Q: How does a binder grip a surface where charged side chains, greasy ones and bare backbone lie side by side? Covering the greasy parts pays, but any polar group stripped of water needs a new partner. That is the problem at this site on a bacterial FMN-binding protein.

The target sequence: MLDKKLLEVLTSPPDAAVAIVTQGKDGPHVVNSWNSYAQITEDDKILFPAGRMNETEQNIRANNRVKMTICNREVQGISYKGTGFLVIGTAEFAAKGPDYDTVKAKFPWARAALAIKVESAEQTL

The starting nanobody: QLQLVESGGGLVQAGGSMRLSCAASRNIDDYVMGWHRQAPGKQRELVAKIGGSYIQYADSVKGRFTISRDNTKNTVYLQMNSLKVEDTAVYYCAARQSLSKPIYWGQGTQVTVSS

Computed backbone of the complex, before any changes:
């Protein structure tokens, strides 16, 4: 089970940008997604639909470690309304199978599921 | 230590309904609460989990089961409708505060669905 506050940040309106960071040859590579795109699997992975993300996919094949940040301005933080998380984990790109099917059902434009297995989640605000 | 005590299990005919309760020994506001089940000879599987507004169901129970929580009573519920023989299992309440903390489990309650 993921942190309650992390789930709240990922699954509550309003829509907010997610930043997903992978290790590239020339340093960090960053792409965006949206918290409204996130889906949580029964085994507590975070799924995102991938349309492009070609370099992200290549980076993950070489080094599957990822960092992700997400904030939600309406979720109560430590001191103020608005909070966020730094999520660290490992990622896979799935072009078939249950994670792909889950993403494809909601996002027909997706070519793959970006699946993040969460190793740690730290509330940052 | 968080302690969890399930109640409400028993025998029910297929097509029937049953409501499970899980009482927590302390405040559960910061916990993701859930129900898991284990049928004879099978692995324990997720049934449903609930955070704040976040709710997830196993595909096998969607549309038939409803999870809810009452934080003022430190209690989580599972309303089970349109029960099937394959829903027969021991149902466990689970709670987790964060990935860095252990999962707390109740002792379980037996649900038996007869045809």
């Amino acid at each position: 089970m993921l942190d309650k506050k992390l789930l709240e940040v990922l699954t509550s309106p309003p829509d907010a940008a997610v930043a997903i960071v992978t290790q590239g040859k020339d340093g960090p590579h960053v792409v965006n997604s949206w918290n409204s795109y996130a889906q949580i699997t029964e085994d507590d992975k975070i799924l995102f639909p991938a349309g492009r993300m070609n370099e992200t996919e290549q980076n993950i094949r070489a080094n599957n470690r990822v960092k992700m940040t997400i904030c939600n301005r309406e979720v109560q933080g430590i001191s103020y309304k608005g909070t966020g998380f730094l999520v660290i984990g490992t990622a896979e790109f799935a072009a078939k199978g249950p994670d792909y099917d889950t993403v494809k059902a909601k996002f027909p434009w997706a070519r793959a599921a970006l699946a993040i297995k969460v190793e740690s989640a730290e509330q940052t605000l | 230590q968080l302690q969890l005590v399930e109640s409400g299990g028993g025998l029910v005919q297929a097509g029937g309904s049953m409501r499970l309760s899980c009482a927590a020994s302390r405040n559960i506001d910061d916990y993701v609460m859930g129900w898991h089940r284990q049928a004879p000879g099978k692995q324990r599987e997720l049934v449903a989990k609930i955070g704040g507004s976040y709710i997830q169901y196993a595909d096998s129970v969607k549309g038939r089961f409803t999870i809810s929580r009452d934080n003022t009573k430190n209690t989580v519920y599972l309303q089970m409708n349109s029960l099937k023989v394959e829903d027969t299992a021991v149902y466990y309440c689970a709670a987790r505060q964060s990935l860095s903390k252990p999962i707390y489990w109740g002792q379980g309650t037996q649900v038996t669905v007869s045809s």

A: We can compare each mutant with the incumbent, the best design so far. All structures and changes in binding here come from computation, not measurement.

Q: Take L99V, in the binder's CDR3. Which binds more strongly, the mutant or the starting design?

A: The start has no reliable pose, so L99's contacts are unknown. The mutant is predicted to be far stronger and becomes the incumbent. V99 rests against target V118 and S120, and its backbone hydrogen-bonds to target D3. The shorter, beta-branched side chain probably fits against the target's strand while letting that bond form.

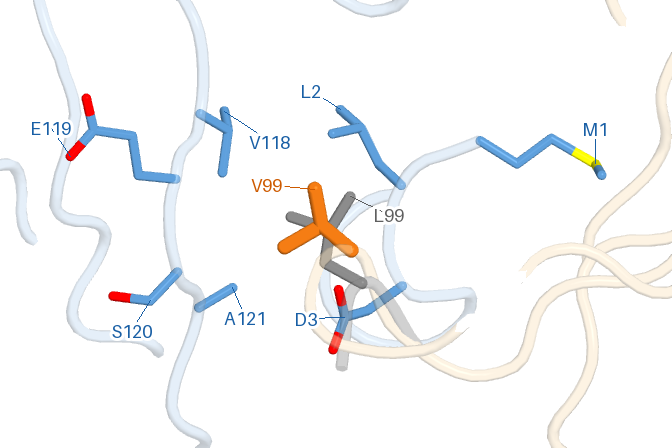
L99V near target M1 to D3 and V118 to A121, with the old side chain gray, the new one orange and target residues blue. In every panel, a dashed line is a polar contact in that particular model; the text follows the consensus of the predictions, so the two can differ.

Q: Does S53K/R96Q still hold onto the target as well?

A: S53 in CDR2 grazes target S12, and R96 in CDR3 lies against target M1. The predicted hold is far weaker, with no dependable pose. Losing arginine's long side chain may uncover M1, though the added lysine could also be responsible.

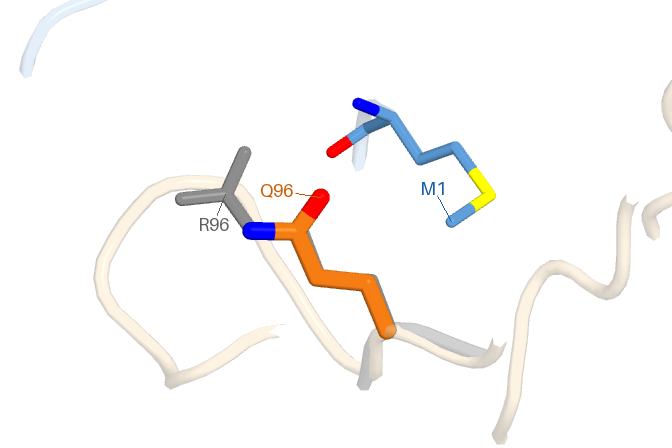
R96Q beside target M1, overlaid on the earlier design's pose.

Q: Is D29Y/D30G, in CDR1, a poorer binder than the incumbent?

A: D29 hydrogen-bonds through its backbone to target K4, which D30 only brushes. The mutant is predicted to be far poorer and cannot be placed reliably. Removing two negative charges near a lysine may cost attraction, and glycine may loosen the loop.

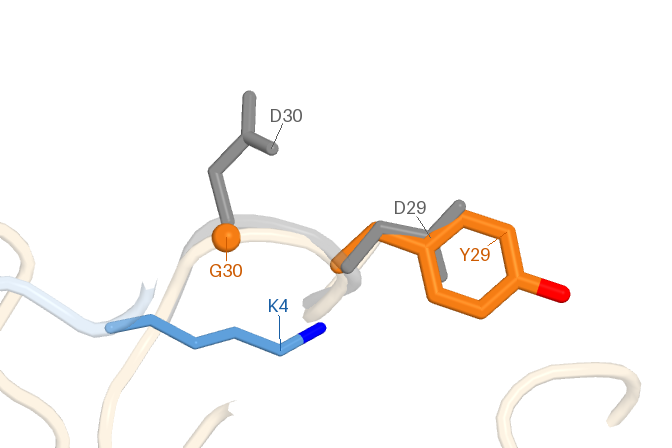
D29Y/D30G beside target K4, overlaid on the earlier design's pose.

Q: How does V99A alter the interaction?

A: V99 contacts target V118 and S120 and bonds to D3. The modelled interaction is diminished, so valine stays. Alanine keeps the backbone bond and V118 but loses S120. Elsewhere, binder S98 loses its hydrogen bond to D3, while binder K49 gains contact with target M1. A lone methyl seems too small to seat this loop fully.

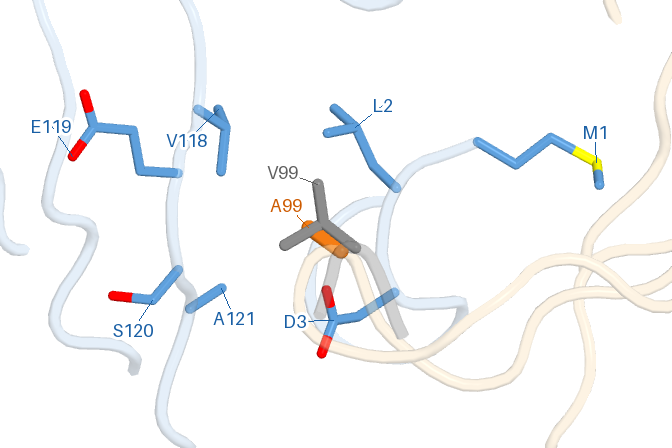
V99A with target M1 to D3 and V118 to A121.

Q: Rank V32K/A94R against the incumbent: which binds more strongly?

A: V32 in CDR1 sits against target M1 and K4, and A94 in CDR3 just reaches M1. The incumbent is far stronger in the prediction, and the mutant has no credible pose. Two long, positive side chains probably suit neither the methionine nor the nearby lysine, though their effects cannot be separated.

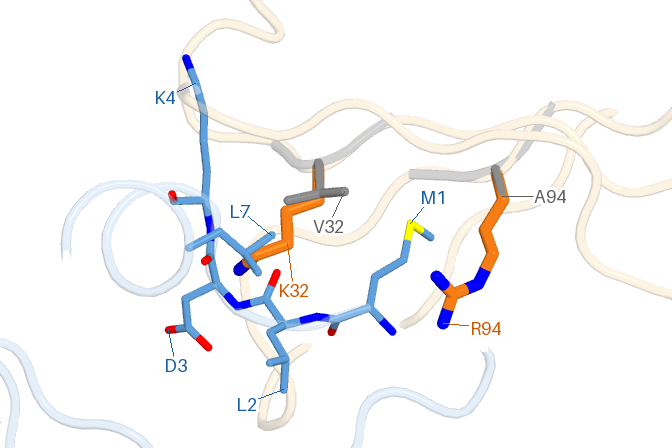
V32K/A94R with target M1 to K4 and L7, overlaid on the earlier design's pose.

Q: Does A58K, in CDR2, hold on as well as before?

A: A58 is in marginal contact with target E42. The mutant is predicted to hold about as well, and the incumbent stays. Lysine also only skims E42, forming no salt bridge. Opposite charges at a watery rim may gain little from being neighbours.

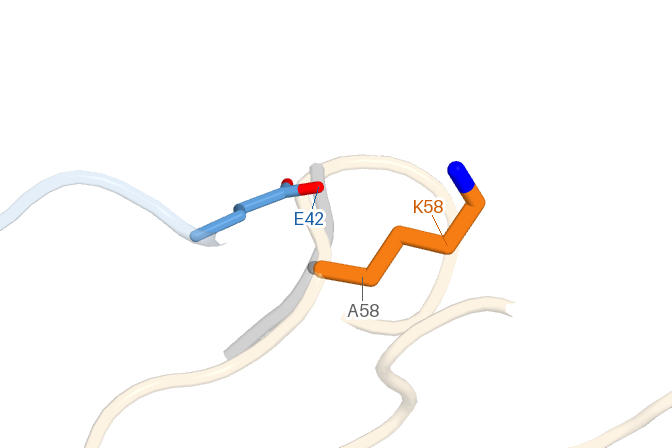
A58K beside target E42.

Q: Is V32T/Q56F a poorer binder?

A: V32 leans on target M1 and K4, while Q56 in CDR2 hydrogen-bonds to the backbone of target I40. The mutant is a better predicted binder, and both mutations carry forward. T32 keeps the M1 contact and hydrogen-bonds to the backbone of target L2 and K4. F56 gives up the I40 bond and lies against target E42. Binder K49 also gains a bond to E42's backbone, and binder R69 meets K4.

Threonine has roughly valine's shape but adds a hydroxyl, which plausibly suits exposed backbone beside a greasy side chain. Still, neither mutation can take the credit alone.

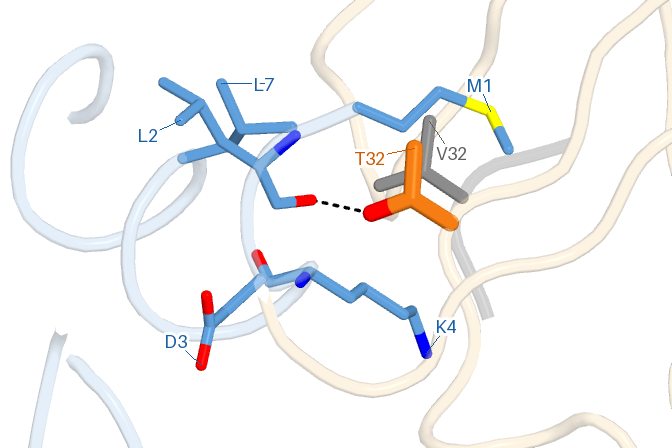
V32T with target M1 to K4 and L7.

Q: What does G51A/Q97L do to the interaction?

A: G51 in CDR2 lightly touches target K4 and L7, and Q97 in CDR3 grazes target D3. The computed interaction is diminished, so neither mutation is kept. A51 now presses on K4 and L7, binder A94 meets target M1, and L97 still hardly reaches D3. Binder K49 loses its bond to target E42, and binder R69 parts from K4, losing both packing and a like-charge encounter. The added methyl may shift CDR2, but these mixed changes give no clear cause.

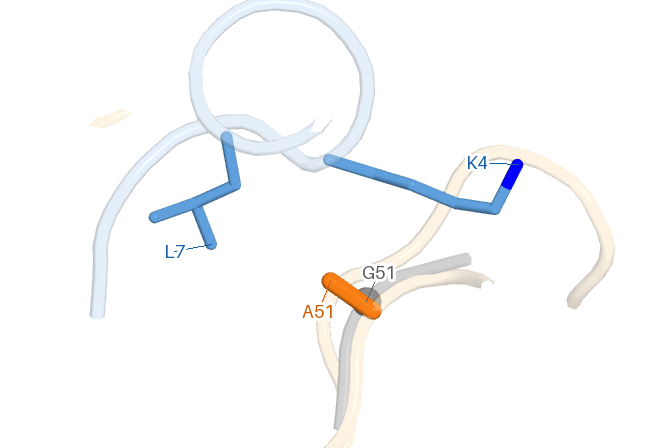
G51A beside target K4 and L7.

Q: Which ranks higher for binding, G52R or the incumbent?

A: G52 in CDR2 makes only faint contact with target K4. The incumbent is predicted to bind far more strongly, and the mutant finds no convincing pose. Charge repulsion is conceivable, but the position may simply need glycine's small size or backbone freedom.

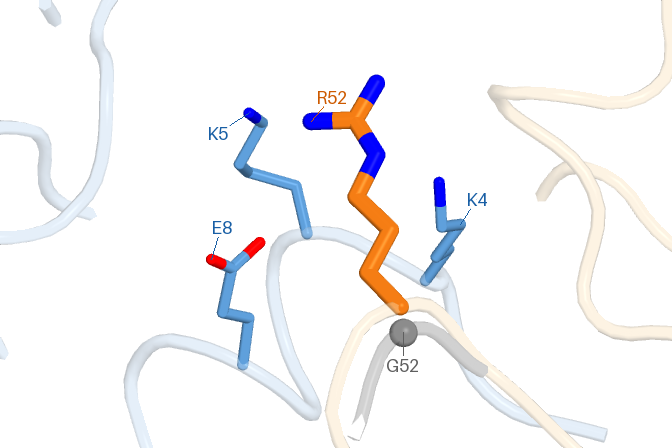
G52R with target K4, K5 and E8, overlaid on the earlier design's pose.

Q: Does T32V/V99I keep the same hold on the target?

A: T32 touches target M1 and bonds to the backbone of L2 and K4. V99 now contacts target L2, V118 and S120, besides bonding to D3. The modelled hold is far weaker. V32 touches M1 and K4 but cannot make the hydroxyl's bonds, and I99 keeps only S120 and the D3 bond. Binder K49's bond to target E42 and binder R69's packing against K4 also go. Both the missing hydroxyl and the extra bulk at 99 may contribute.

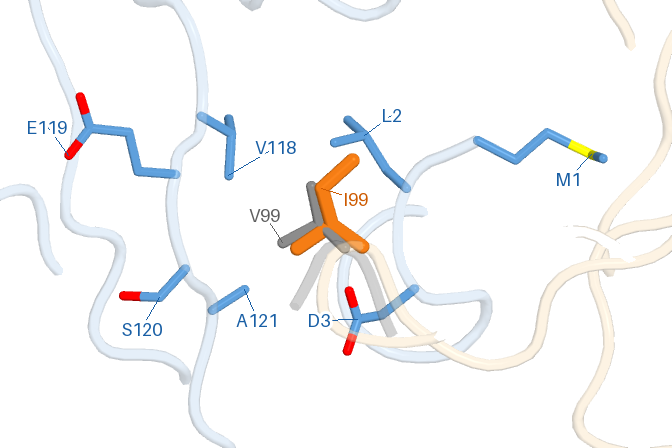
V99I with target M1 to D3 and V118 to A121.

Q: Is R96D a poorer binder than the incumbent?

A: R96 lies along target M1. The mutant is predicted to be far poorer, with no trustworthy pose. Aspartate is probably too short to cover the methionine, and it brings negative charge toward a site with several acidic residues. This agrees with the earlier mutant carrying R96Q, and here position 96 is isolated.

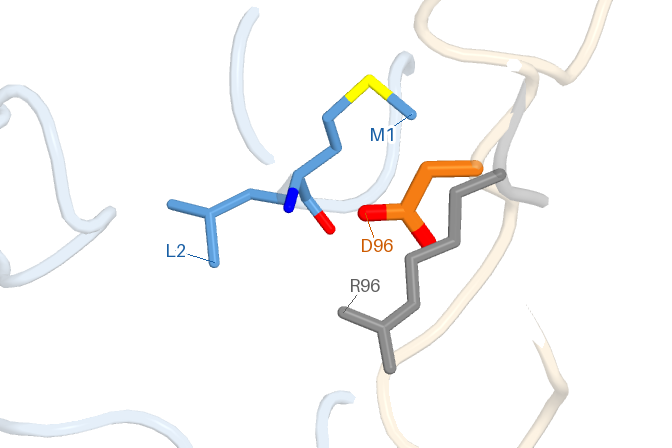
R96D with target M1 and L2, overlaid on the earlier design's pose.

Q: How does G52I change the interaction?

A: G52 just brushes target K4. The predicted interaction is greatly diminished, and the pose becomes uncertain. Isoleucine is neutral, so repulsion cannot explain both this and G52R. Crowding or a strained loop would fit both.

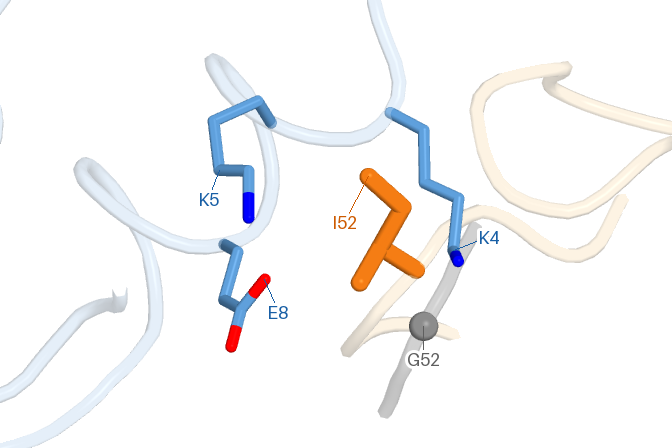
G52I with target K4, K5 and E8, overlaid on the earlier design's pose.

Q: Where does G52D/S53F rank against the incumbent?

A: These CDR2 residues graze target K4 and S12, respectively. The incumbent is far stronger by prediction, and the mutant's contacts cannot be assigned. Aspartate might in principle pair with K4, but any such benefit seems outweighed by losing glycine, adding the bulky ring, or both.

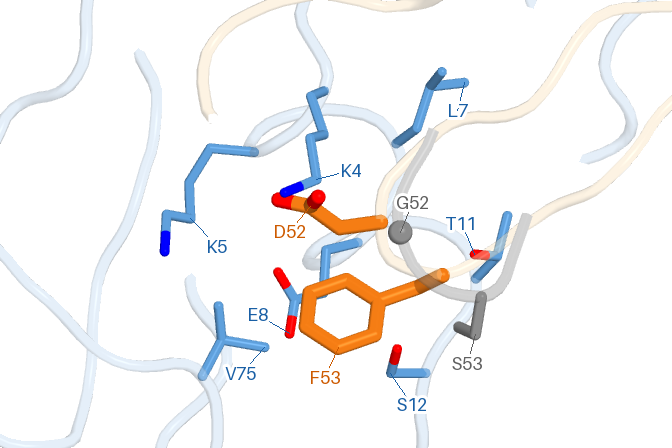
G52D/S53F with target K4, K5, L7, E8, T11 and S12, overlaid on the earlier design's pose.

Q: Does K49F, in CDR2, hold onto the target as well as before?

A: K49 hydrogen-bonds to the backbone of target E42 and forms a salt bridge with target D44. The mutant is predicted to hold better and becomes the incumbent. F49 settles against target M1 and L7. D44 finds new binder partners, a salt bridge with R96 and contact with V99, while binder R69 stops packing against target K4. The ring probably gains by covering two greasy side chains, and the lysine may be dispensable because arginine takes over its acidic partner.

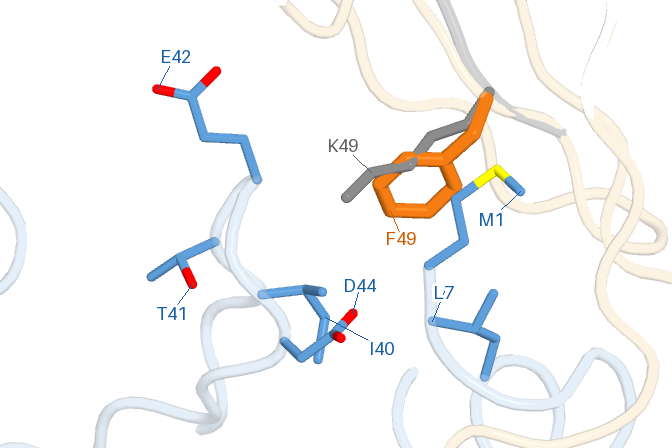
K49F with target M1, L7, I40, T41, E42 and D44.

Q: Is G52L a poorer binder than this incumbent?

A: G52 still scarcely touches target K4. The mutant is far poorer in the prediction and lacks a reliable pose. Leucine, unlike isoleucine, has no beta branch, so the trouble appears to lie in replacing glycine with something larger, whatever its shape.

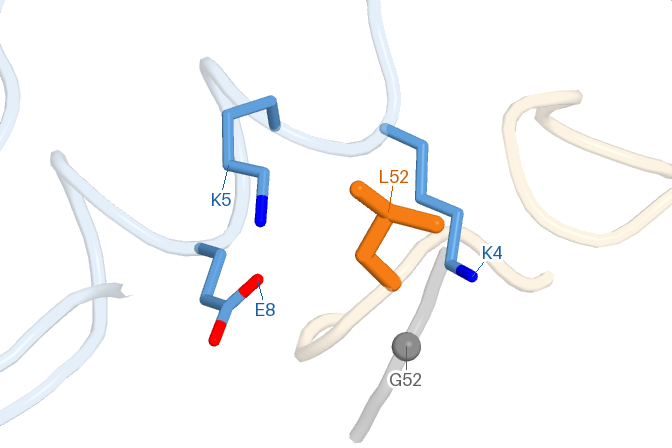
G52L with target K4, K5 and E8, overlaid on the earlier design's pose.

Q: What effect does A95F, in CDR3, have on the interaction?

A: A95 makes slight contact with target M1. The computed interaction is greatly diminished, leaving no well-defined pose. Binder T32, F49 and R96 already surround M1, so another ring may find no room, or may distort the base of the loop.

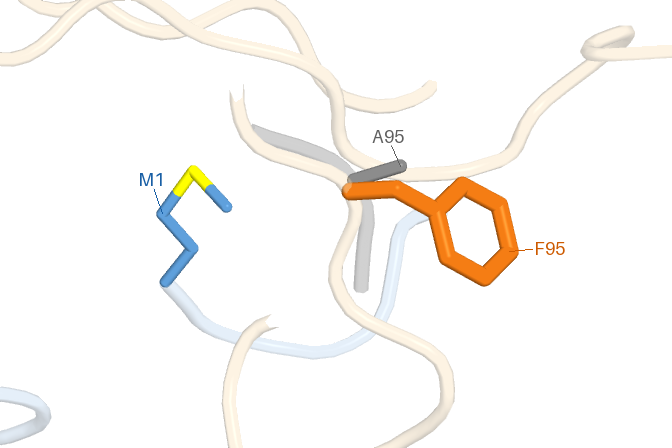
A95F beside target M1, overlaid on the earlier design's pose.

Q: Which binds more strongly, S98V or the incumbent?

A: S98 in CDR3 hydrogen-bonds to target D3. The incumbent is predicted to be far stronger. V98 still lies against D3, but the hydrogen bond is gone. Covering an acidic residue with a greasy group while removing its polar partner is the likely cost.

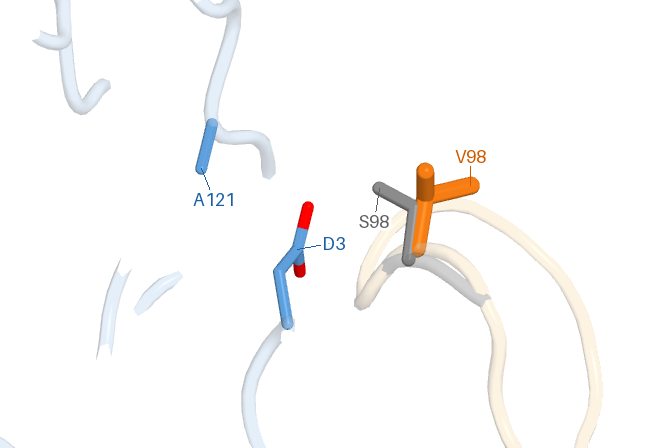
S98V beside target D3 and A121.

Q: Which design is best overall?

A: The one carrying V32T/K49F/Q56F/L99V. It is predicted to bind far better than the start, and its interface is modelled with confidence.

Its sequence: QLQLVESGGGLVQAGGSMRLSCAASRNIDDYTMGWHRQAPGKQRELVAFIGGSYIFYADSVKGRFTISRDNTKNTVYLQMNSLKVEDTAVYYCAARQSVSKPIYWGQGTQVTVSS

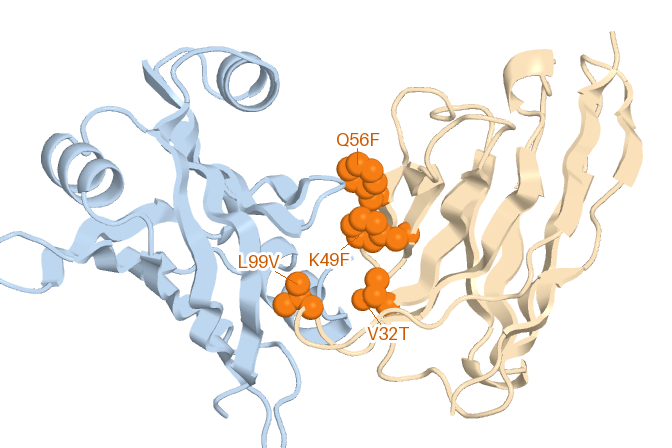
The whole final complex, with the target pale blue, the binder pale orange and the side chains that differ from the start as orange spheres.

Q: What does this target want from a binder?

A: The predictions favor enclosing the target's N-terminus with greasy surfaces while satisfying its polar groups. Binder T32, F49 and R96 surround target M1. Position 49 benefits from an aromatic ring that also reaches target L7, and 96 suits a long, positive side chain that pairs with target D44. Small hydroxyl-bearing residues are favored at 98, for target D3, and probably at 32, for the backbone of target L2 and K4.

At binder position 99, valine fits against target V118 and S120 better than alanine or leucine, and perhaps isoleucine. Binder Y54 covers target L7, T11 and I40, and binder F56 covers target T41 and E42, though neither ring is tested alone.

The predictions also favor keeping glycine at 52 and the aspartate pair at 29 and 30. They argue against a ring at 95, an acid at 96, a greasy replacement at 98, and positive charges placed together at 32 and 94. A small residue that hardly touches this target does not necessarily mark space to fill.